Side-chain swaps in a nanobody against PilT

Target, the bacterial twitching motility protein PilT: MRLLLDTHAALWWMNADKRLSAPARKAIASLENERTLSIAAAWEMAVKSSLGRLKLPLPFGSFLAEHLPQSRIAVIAITIRDLARVEMLPFHHRDPFDRLMAAQALERSLTVVSADPIFEQYGVDRVW

Starting nanobody: EVQLVESGGGLVQAGGSLRLSCVASGITNPYDTMAWYRQPPGNERDWVATINDFGTYYADSVKGRFTVSRDNAKNTLYLQMNSLEPEDTATYYCWDKDDAIWGQGTLVTVSS

This is the structural model for those sequences.
């Protein structure tokens, strides 16, 4: 599977947090699967850390520089095609980070790893 | 440790109103996303409303009739349901994104 981790799934994986579900943990751990993180999810982490709403054991940049390679998580950029897909999504006024991740998953045929069932209503395959 | 407890469900006549509450304890991040979902009898769980730092959001079927809000001082999420229709009959669940947890649900029955 080609996985797109949402912000929480990525953080829970990198911190070995019990809130990550057993199916999600199995999917992320499988060497047969590709693991990706949207640059938008990284941006969400940075914003929350800057506001004091996300506590990381290292400064944000150092945290990602250490954990992404160790977890074999590739960061994917935002493209104009992704943004064009965002425009066509339902649920106007939804969280912009989630909408962008849903658009990237649809555009690139990725399976989202997320506790949030809303991704299924976007027509995105979800593991949780 | 983290727990969500819904209350306020019950039997109401069509056109009536109910206010649901979801009391949260042990939440890790009170600023993150919370939502209401509902499961009609014999159906899958459907999204109803979301509140986060960016605002409030509603499914088309409830927009204009339902209002989601929260009181962070009381760690409580609310759903004000007005102009209820029989199609609103469901078990309503509170969901917290940061902790990935559901409440036990509260049953709302709307009679014609």
């Amino acid at each position: 599977m080609r996985l797109l981790l949402d912000t929480h799934a990525a953080l829970w994986w990198m911190n070995a947090d019990k809130r990550l579900s057993a199916p999600a943990r199995k999917a992320i751990a499988s060497l047969e699967n590709e693991r990706t993180l949207s640059i938008a999810a990284a941006w969400e982490m940075a914003v929350k850390s800057s506001l004091g709403r996300l506590k990381l054991p290292l400064p944000f940049g150092s945290f990602l520089a250490e954990h992404l390679p160790q977890s074999r998580i590739a960061v994917i950029a935002i493209t104009i095609r992704d943004l064009a897909r965002v425009e066509m999504l339902p649920f106007h006024h939804r969280d912009p980070f989630d909408r962008l991740m849903a658009a990237q998953a649809l555009e690139r045929s990725l399976t989202v790893v997320s506790a949030d069932p809303i991704f299924e209503q976007y027509g995105v395959d979800r593991v949780w | 440790e983290v727990q969500l407890v819904e209350s306020g469900g019950g039997l109401v006549q069509a056109g009536g109103s109910l206010r649901l509450s979801c009391v949260a304890s042990g939440i890790t991040n009170p600023y993150d996303t919370m939502a209401w979902y509902r499961q009609p009898p014999g159906n899958e769980r459907d999204w109803v409303a979301t509140i986060n730092d960016f605002g409030t959001y509603y499914a088309d079927s409830v927009k204009g009739r339902f209002t989601v809000s929260r009181d962070n001082a009381k760690n409580t999420l609310y759903l004000q349901m007005n102009s209820l229709e029989p199609e609103d009959t469901a078990t309503y669940y509170c969901w917290d994104k940061d902790d990935a947890i559901w409440g036990q649900g509260t049953l709302v029955t709307v009679s014609s």

The site on the target combined helical residues, including His8, Trp12, Glu44, Lys48, Asp98, Pro117 and Ile118, with loop residues Arg53, Phe91 through Asp95, Ala115 and Asp116. Numbering is sequential along each chain, not by an antibody scheme, and swaps always refer to the nanobody. All structures and binding outcomes here were predicted, and none was measured. Each design was compared with the baseline, the best design up to that point.

1. The first design put histidine in place of Asp32 (CDR1) and tryptophan in place of Asp99 (CDR3). The aspartates had formed salt bridges with target Lys48 and Arg19, respectively. The design ranked lower, and no reliable pose emerged. Losing both charge pairs may have mattered, as may the bulk of tryptophan.

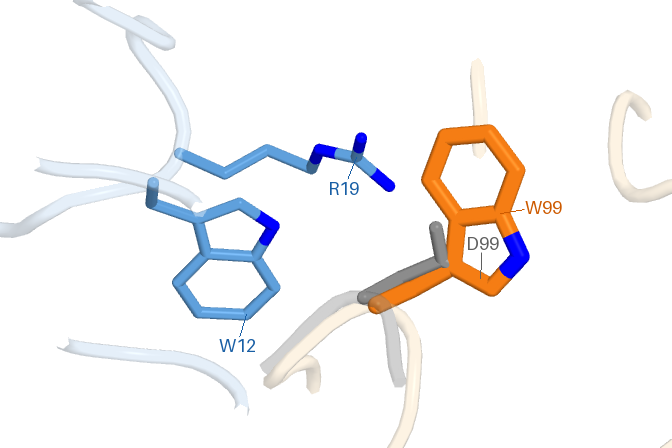
Tryptophan in place of Asp99 near target Trp12 and Arg19, with the old side chain gray, the new one orange and target residues blue. Throughout, dashed lines are the polar contacts of just the one model drawn; the text follows the consensus of the predictions, so the two can differ.

2. Glutamate went in place of Tyr31, which had rested against target Arg53, and leucine in place of Tyr57 (CDR2), which had lain on target His93 and Arg94. This was expected to be a weaker binder. Its placement was uncertain, so neither swap could be singled out.

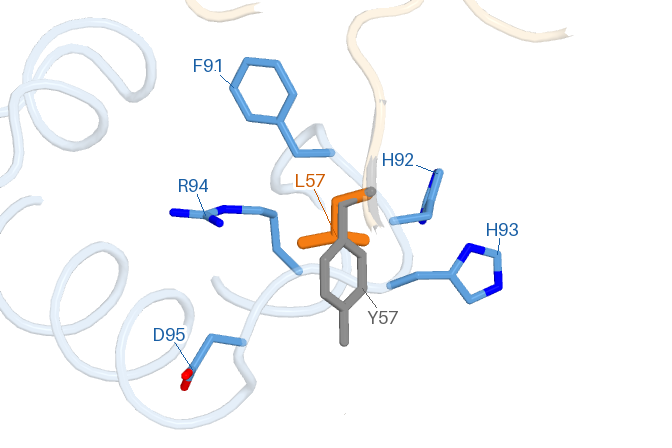
Leucine in place of Tyr57, laid onto the baseline pose beside target Phe91 through Asp95.

3. Tryptophan in place of Asp53 was paired with isoleucine in place of Ala100. The aspartate had bridged to target Arg53, and the alanine had packed on target Trp12. The pair ranked lower and gave no dependable complex. A lost salt bridge or crowding at the target tryptophan could have been responsible.

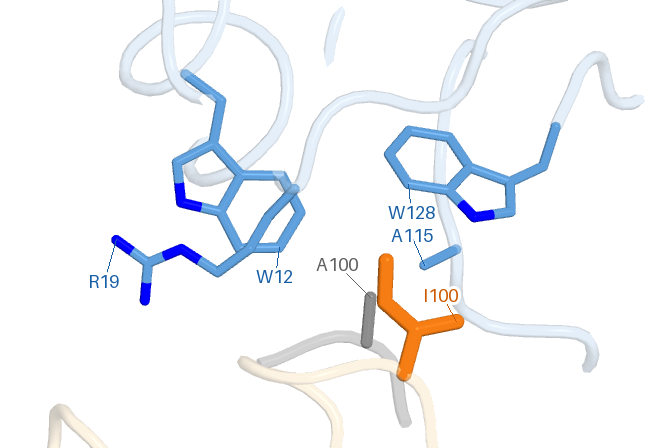
Isoleucine in place of Ala100, with target Trp12, Arg19, Ala115 and Trp128.

4. Next came arginine in place of Tyr57 and serine in place of Ala100, at the contacts with target His93 and Arg94 and with target Trp12. Weaker binding was predicted, without a settled pose. One plausible cause was the positive charge brought close to target Arg94.

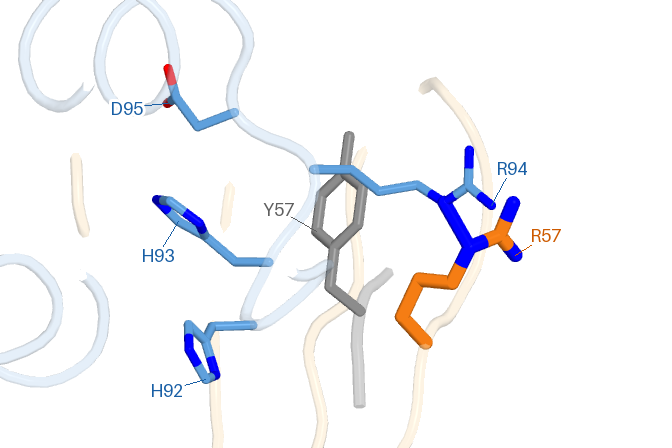
Arginine in place of Tyr57, with target His92 through Asp95.

5. This design combined threonine in place of Asp32, lysine in place of Tyr57, serine in place of Trp95 and glutamine in place of Lys97. On the target, Asp32 had paired with Lys48, Tyr57 had touched His93 and Arg94, Trp95 had covered Ala115 through Pro117, and Lys97 had met His8 and Asp98. It ranked lower and could not be placed reliably. Too much charge pairing and packing may have gone at once.

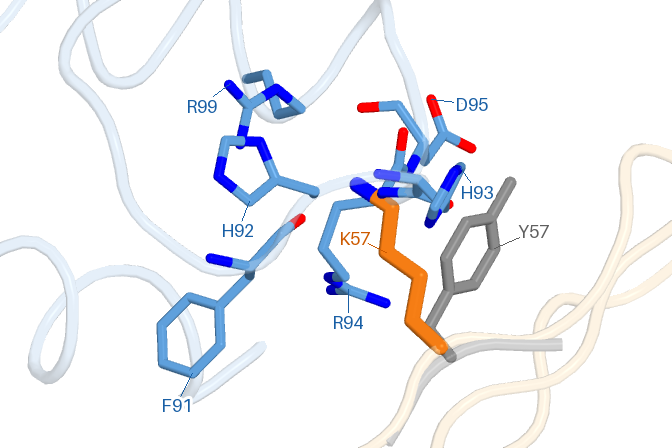
Lysine in place of Tyr57, overlaid on the baseline pose near target Phe91 through Asp95 and Arg99.

6. Phenylalanine went in place of Tyr31, the neighbor of target Arg53, and arginine in place of Asn52, which had only grazed target Asp95. The ranking was essentially unchanged, and the baseline stayed. Phe31 hardly reached target Arg53. Arg52 formed salt bridges with target Glu44 and Asp95 and packed on target Phe97, but sat near target Lys48. Nanobody Lys63 also approached target Arg94, so repulsion may have offset the gains.

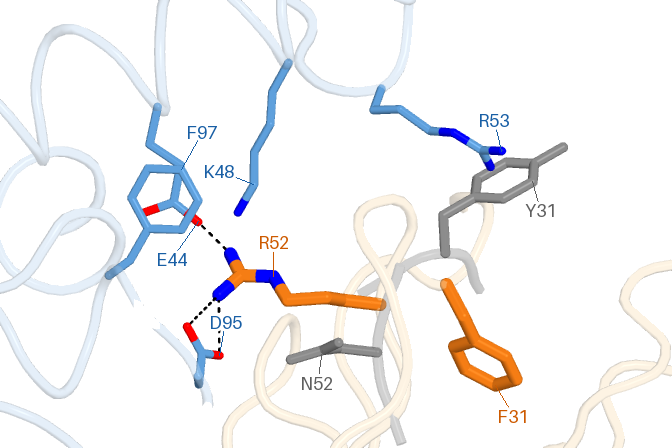
Arginine in place of Asn52 and phenylalanine in place of Tyr31, with target Glu44, Lys48, Arg53, Asp95 and Phe97.

7. Leucine in place of Phe54, which had no steady target contact, came with valine in place of Ala100, which had touched target Trp12. The result was expected to be a weaker binder, and its pose was unresolved. Position 100 may have had little room for branching, though that swap was not tested alone.

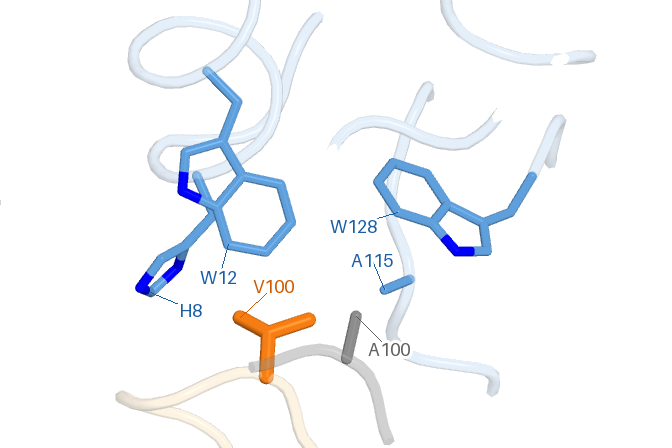
Valine in place of Ala100, with target His8, Trp12, Ala115 and Trp128.

8. The swaps were glutamate in place of Asp32, arginine in place of Lys97, asparagine in place of Asp98 and glycine in place of Ala100. In order, the old residues had engaged the target at Lys48, at His8 and Asp98, at His8 by a hydrogen bond, and at Trp12. This design ranked lower, with no trustworthy pose to explain why. Preserving the charges at positions 32 and 97 was not enough in this combination.

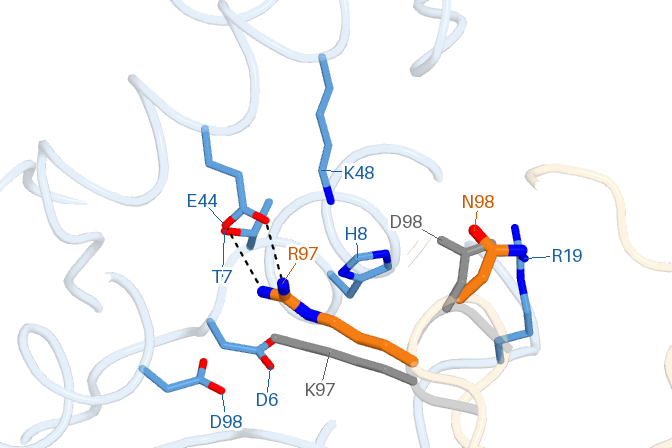
Arginine in place of Lys97 and asparagine in place of Asp98, with target residues including His8, Glu44, Lys48 and Asp98.

9. This design had aspartate in place of Tyr31, arginine in place of Thr33, glutamine in place of Phe54 and glutamate in place of Asp98. Tyr31 had packed on target Arg53 and Asp98 had hydrogen-bonded to target His8, while the other two had no steady partner. It was expected to be a stronger binder and became the baseline, carrying all four swaps.

Arg33 packed on target His93 and bridged to target Asp98 and Asp116. Glu98 paired with target Lys48 and made a backbone hydrogen bond to target His8. Gln54 lay against target Arg94, Thr50 gained a hydrogen bond to the backbone of target His92, and Asp31 had no steady contact. Nanobody Asp32 and Asp99 lost their salt bridges. The new charge pairs probably outweighed those losses, but no single swap could take the credit.

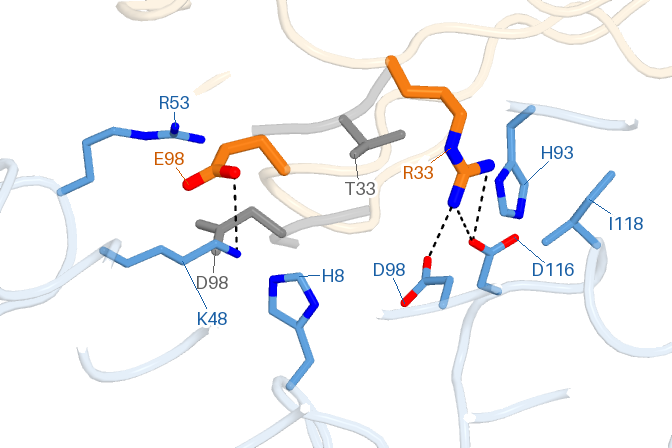
Glutamate in place of Asp98 and arginine in place of Thr33, with target residues including His8, Lys48, His93, Asp98 and Asp116.

10. Leucine went in place of both Thr50 and Gln54, threonine in place of Lys97 and glycine in place of Ala100. The old residues had met the target's His92 backbone, Arg94, Asp98 and Trp12, respectively. The design ranked far lower and had no credible placement. Removing a hydrogen-bonding hydroxyl and a salt bridge together may have been costly.

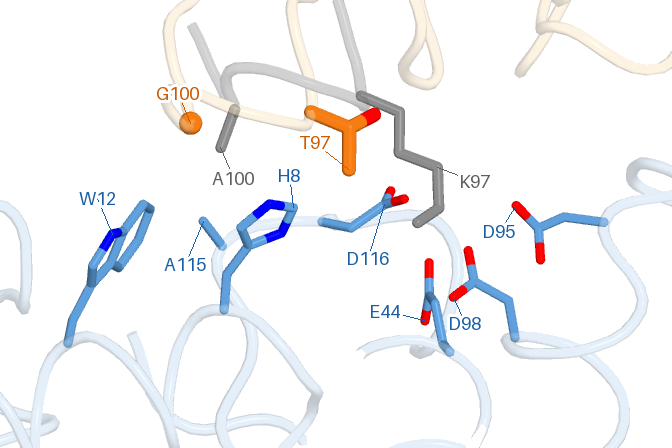
Threonine in place of Lys97 and glycine in place of Ala100, with target residues including Trp12, Glu44, Asp95 and Asp98.

11. The only swap was tyrosine in place of Asn29, a CDR1 residue that had just brushed target Arg53. Predicted binding stayed about level, and the swap was not kept. The ring packed on target Arg53, which also gained a salt bridge from Asp32, but Tyr57 lost its hydrogen bond to target Arg94. These changes may have canceled out.

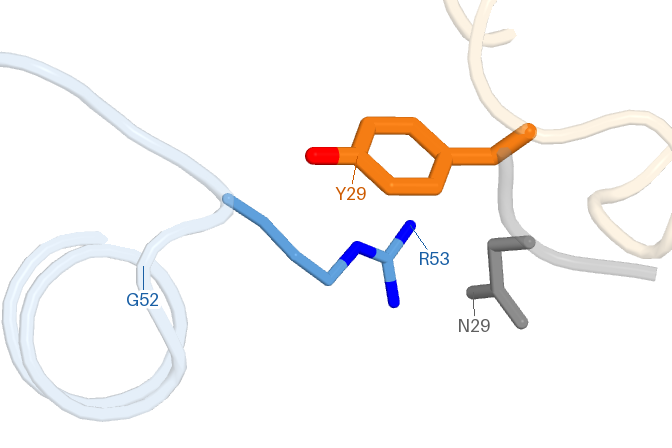
Tyrosine in place of Asn29, with target Gly52 and Arg53.

12. Leucine in place of Thr50, aspartate in place of Asn52 and serine in place of Tyr57 joined isoleucine in place of Ala100. The first three positions had lined the target's Phe91 to Arg94 loop, Asn52 only lightly, and Ala100 had touched target Trp12. A much weaker binder was expected, and the pose was indeterminate. The design probably gave up too much contact with that loop.

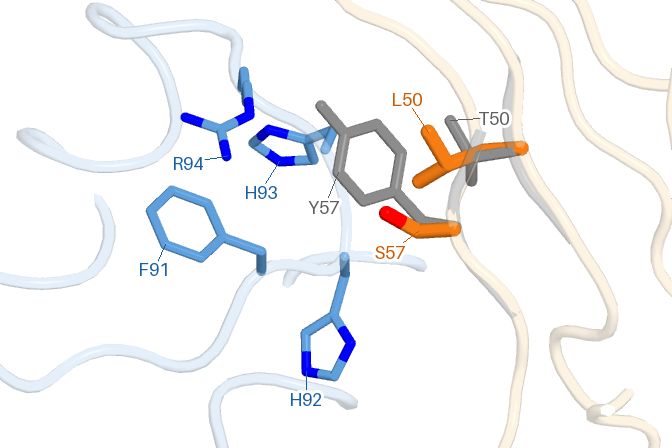
Serine in place of Tyr57 and leucine in place of Thr50, laid onto the baseline pose beside target Phe91 through Arg94.

13. This design used aspartate in place of Arg33, valine in place of Gln54, phenylalanine in place of Tyr57 and tyrosine in place of Glu98. Arg33 had bridged to target Asp98 and Asp116, Gln54 and Tyr57 had contacted target Arg94, and Glu98 had paired with target Lys48. It ranked far lower, with no reliable pose. Reversing the charge that faced the target aspartates was a likely contributor.

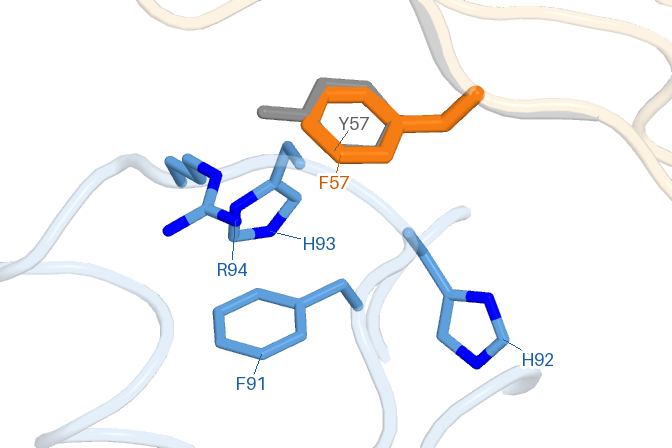
Phenylalanine in place of Tyr57, overlaid on the baseline pose near target Phe91 through Arg94.

14. Glutamate in place of Tyr57 was tested alone. The tyrosine had packed along target Phe91 through Arg94 and hydrogen-bonded to the arginine. The design was expected to be a far stronger binder and became the baseline. Glu57 kept that packing and formed a salt bridge with target Arg94. Thr50 now packed on target His93, while Asn52 packed on target Arg94 and hydrogen-bonded to its backbone. The negative charge apparently suited this loop, consistent with the lower ranking of designs carrying arginine or lysine here.

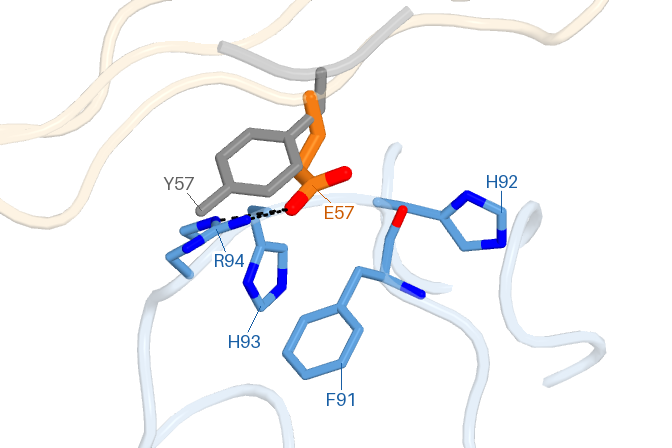
Glutamate in place of Tyr57, with target Phe91 through Arg94.

15. Isoleucine went in place of Arg33, which had engaged target His93, Asp98 and Asp116, and serine in place of Asp99, which had scarcely reached target Arg19. The design ranked far lower. Ile33 only packed on target Asp95, and Ser99 had no steady partner. Lys97 gained a salt bridge to target Asp116, but Asn29 and Asn52 lost packing. Since position 99 had contributed little contact, removing the arginine from its acidic surroundings was the likelier cause.

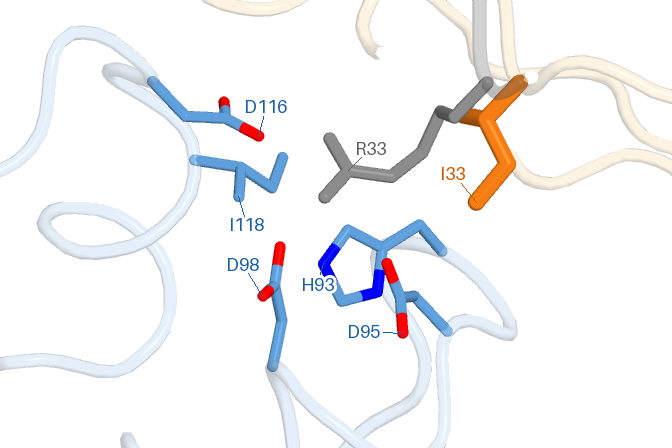
Isoleucine in place of Arg33, with target His93, Asp95, Asp98, Asp116 and Ile118.

16. Tyrosine in place of Asn29 was combined with asparagine in place of Asp99. Asn29 had by now packed on and hydrogen-bonded to target Arg53, while Asp99 had only skimmed target Arg19. This design ranked higher, and both swaps entered the baseline. Tyr29 packed on target Arg53, Asn99 made no steady contact, and Trp95 lost its packing on target Pro117. The contacts did not explain the gain, and Tyr29 alone had made little difference on an earlier baseline.

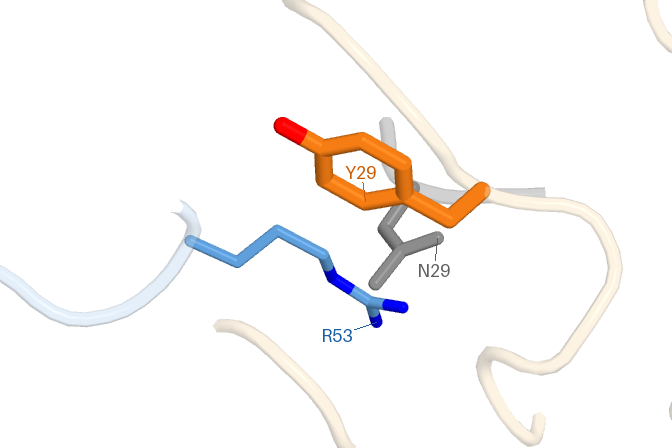
Tyrosine in place of Asn29, beside target Arg53.

17. The swaps were threonine in place of Arg33, aspartate in place of Asn52, tyrosine in place of Glu57 and aspartate in place of Glu98. On the target, Arg33 had bridged to Asp95, Asp98 and Asp116, Asn52 and Glu57 had held Arg94, and Glu98 had paired with Lys48 and Arg53. Far weaker binding was predicted.

Thr33 only grazed target His93. Asp52 and Tyr57 hydrogen-bonded to target Arg94, without a salt bridge, and the shorter Asp98 kept just its backbone bond to target His8. Lys97 lost its pairing with target Glu44, and nanobody Glu44 approached target Glu120. The loss of so many charge pairs probably drove the decline.

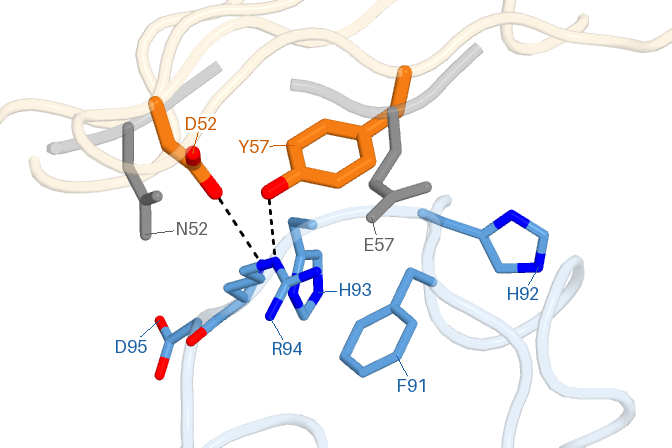
Tyrosine in place of Glu57 and aspartate in place of Asn52, with target Phe91 through Asp95.

The best design overall was design 16: EVQLVESGGGLVQAGGSLRLSCVASGITYPDDRMAWYRQPPGNERDWVATINDQGTEYADSVKGRFTVSRDNAKNTLYLQMNSLEPEDTATYYCWDKENAIWGQGTLVTVSS

It ranked far higher than the start and had a confidently predicted interface. It carried Tyr29, Asp31, Arg33, Gln54, Glu57, Glu98 and Asn99.

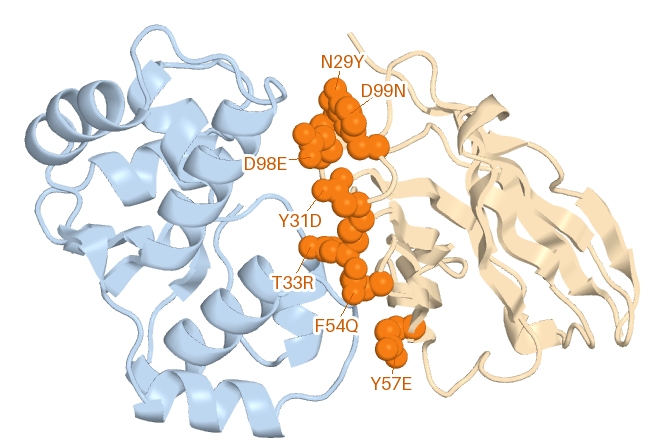
The final complex, with the target pale blue, the nanobody pale orange and side chains that differ from the start as orange spheres.

Against this target, the predictions favored matched charges with enough reach. The clearest case was glutamate at nanobody position 57, lying along target Phe91 through Arg94 and supported by the polar Thr50, Asn52 and Gln54. Arg33 and Lys97 supplied positive charge to the target's acidic patch of Glu44, Asp95, Asp98 and Asp116. Glu98 reached target Lys48 and Arg53, and Asp31 and Tyr29 also met that arginine. The aromatic Tyr37, Trp47, Trp95 and Trp102 covered target Ala115 through Ile118, while the small Ala100 sat on target Trp12.

The predictions disfavored designs that removed Arg33, placed positive charge at position 57, or replaced Thr50, Lys97 or Ala100. Those swaps always came with others, so their individual costs remained uncertain.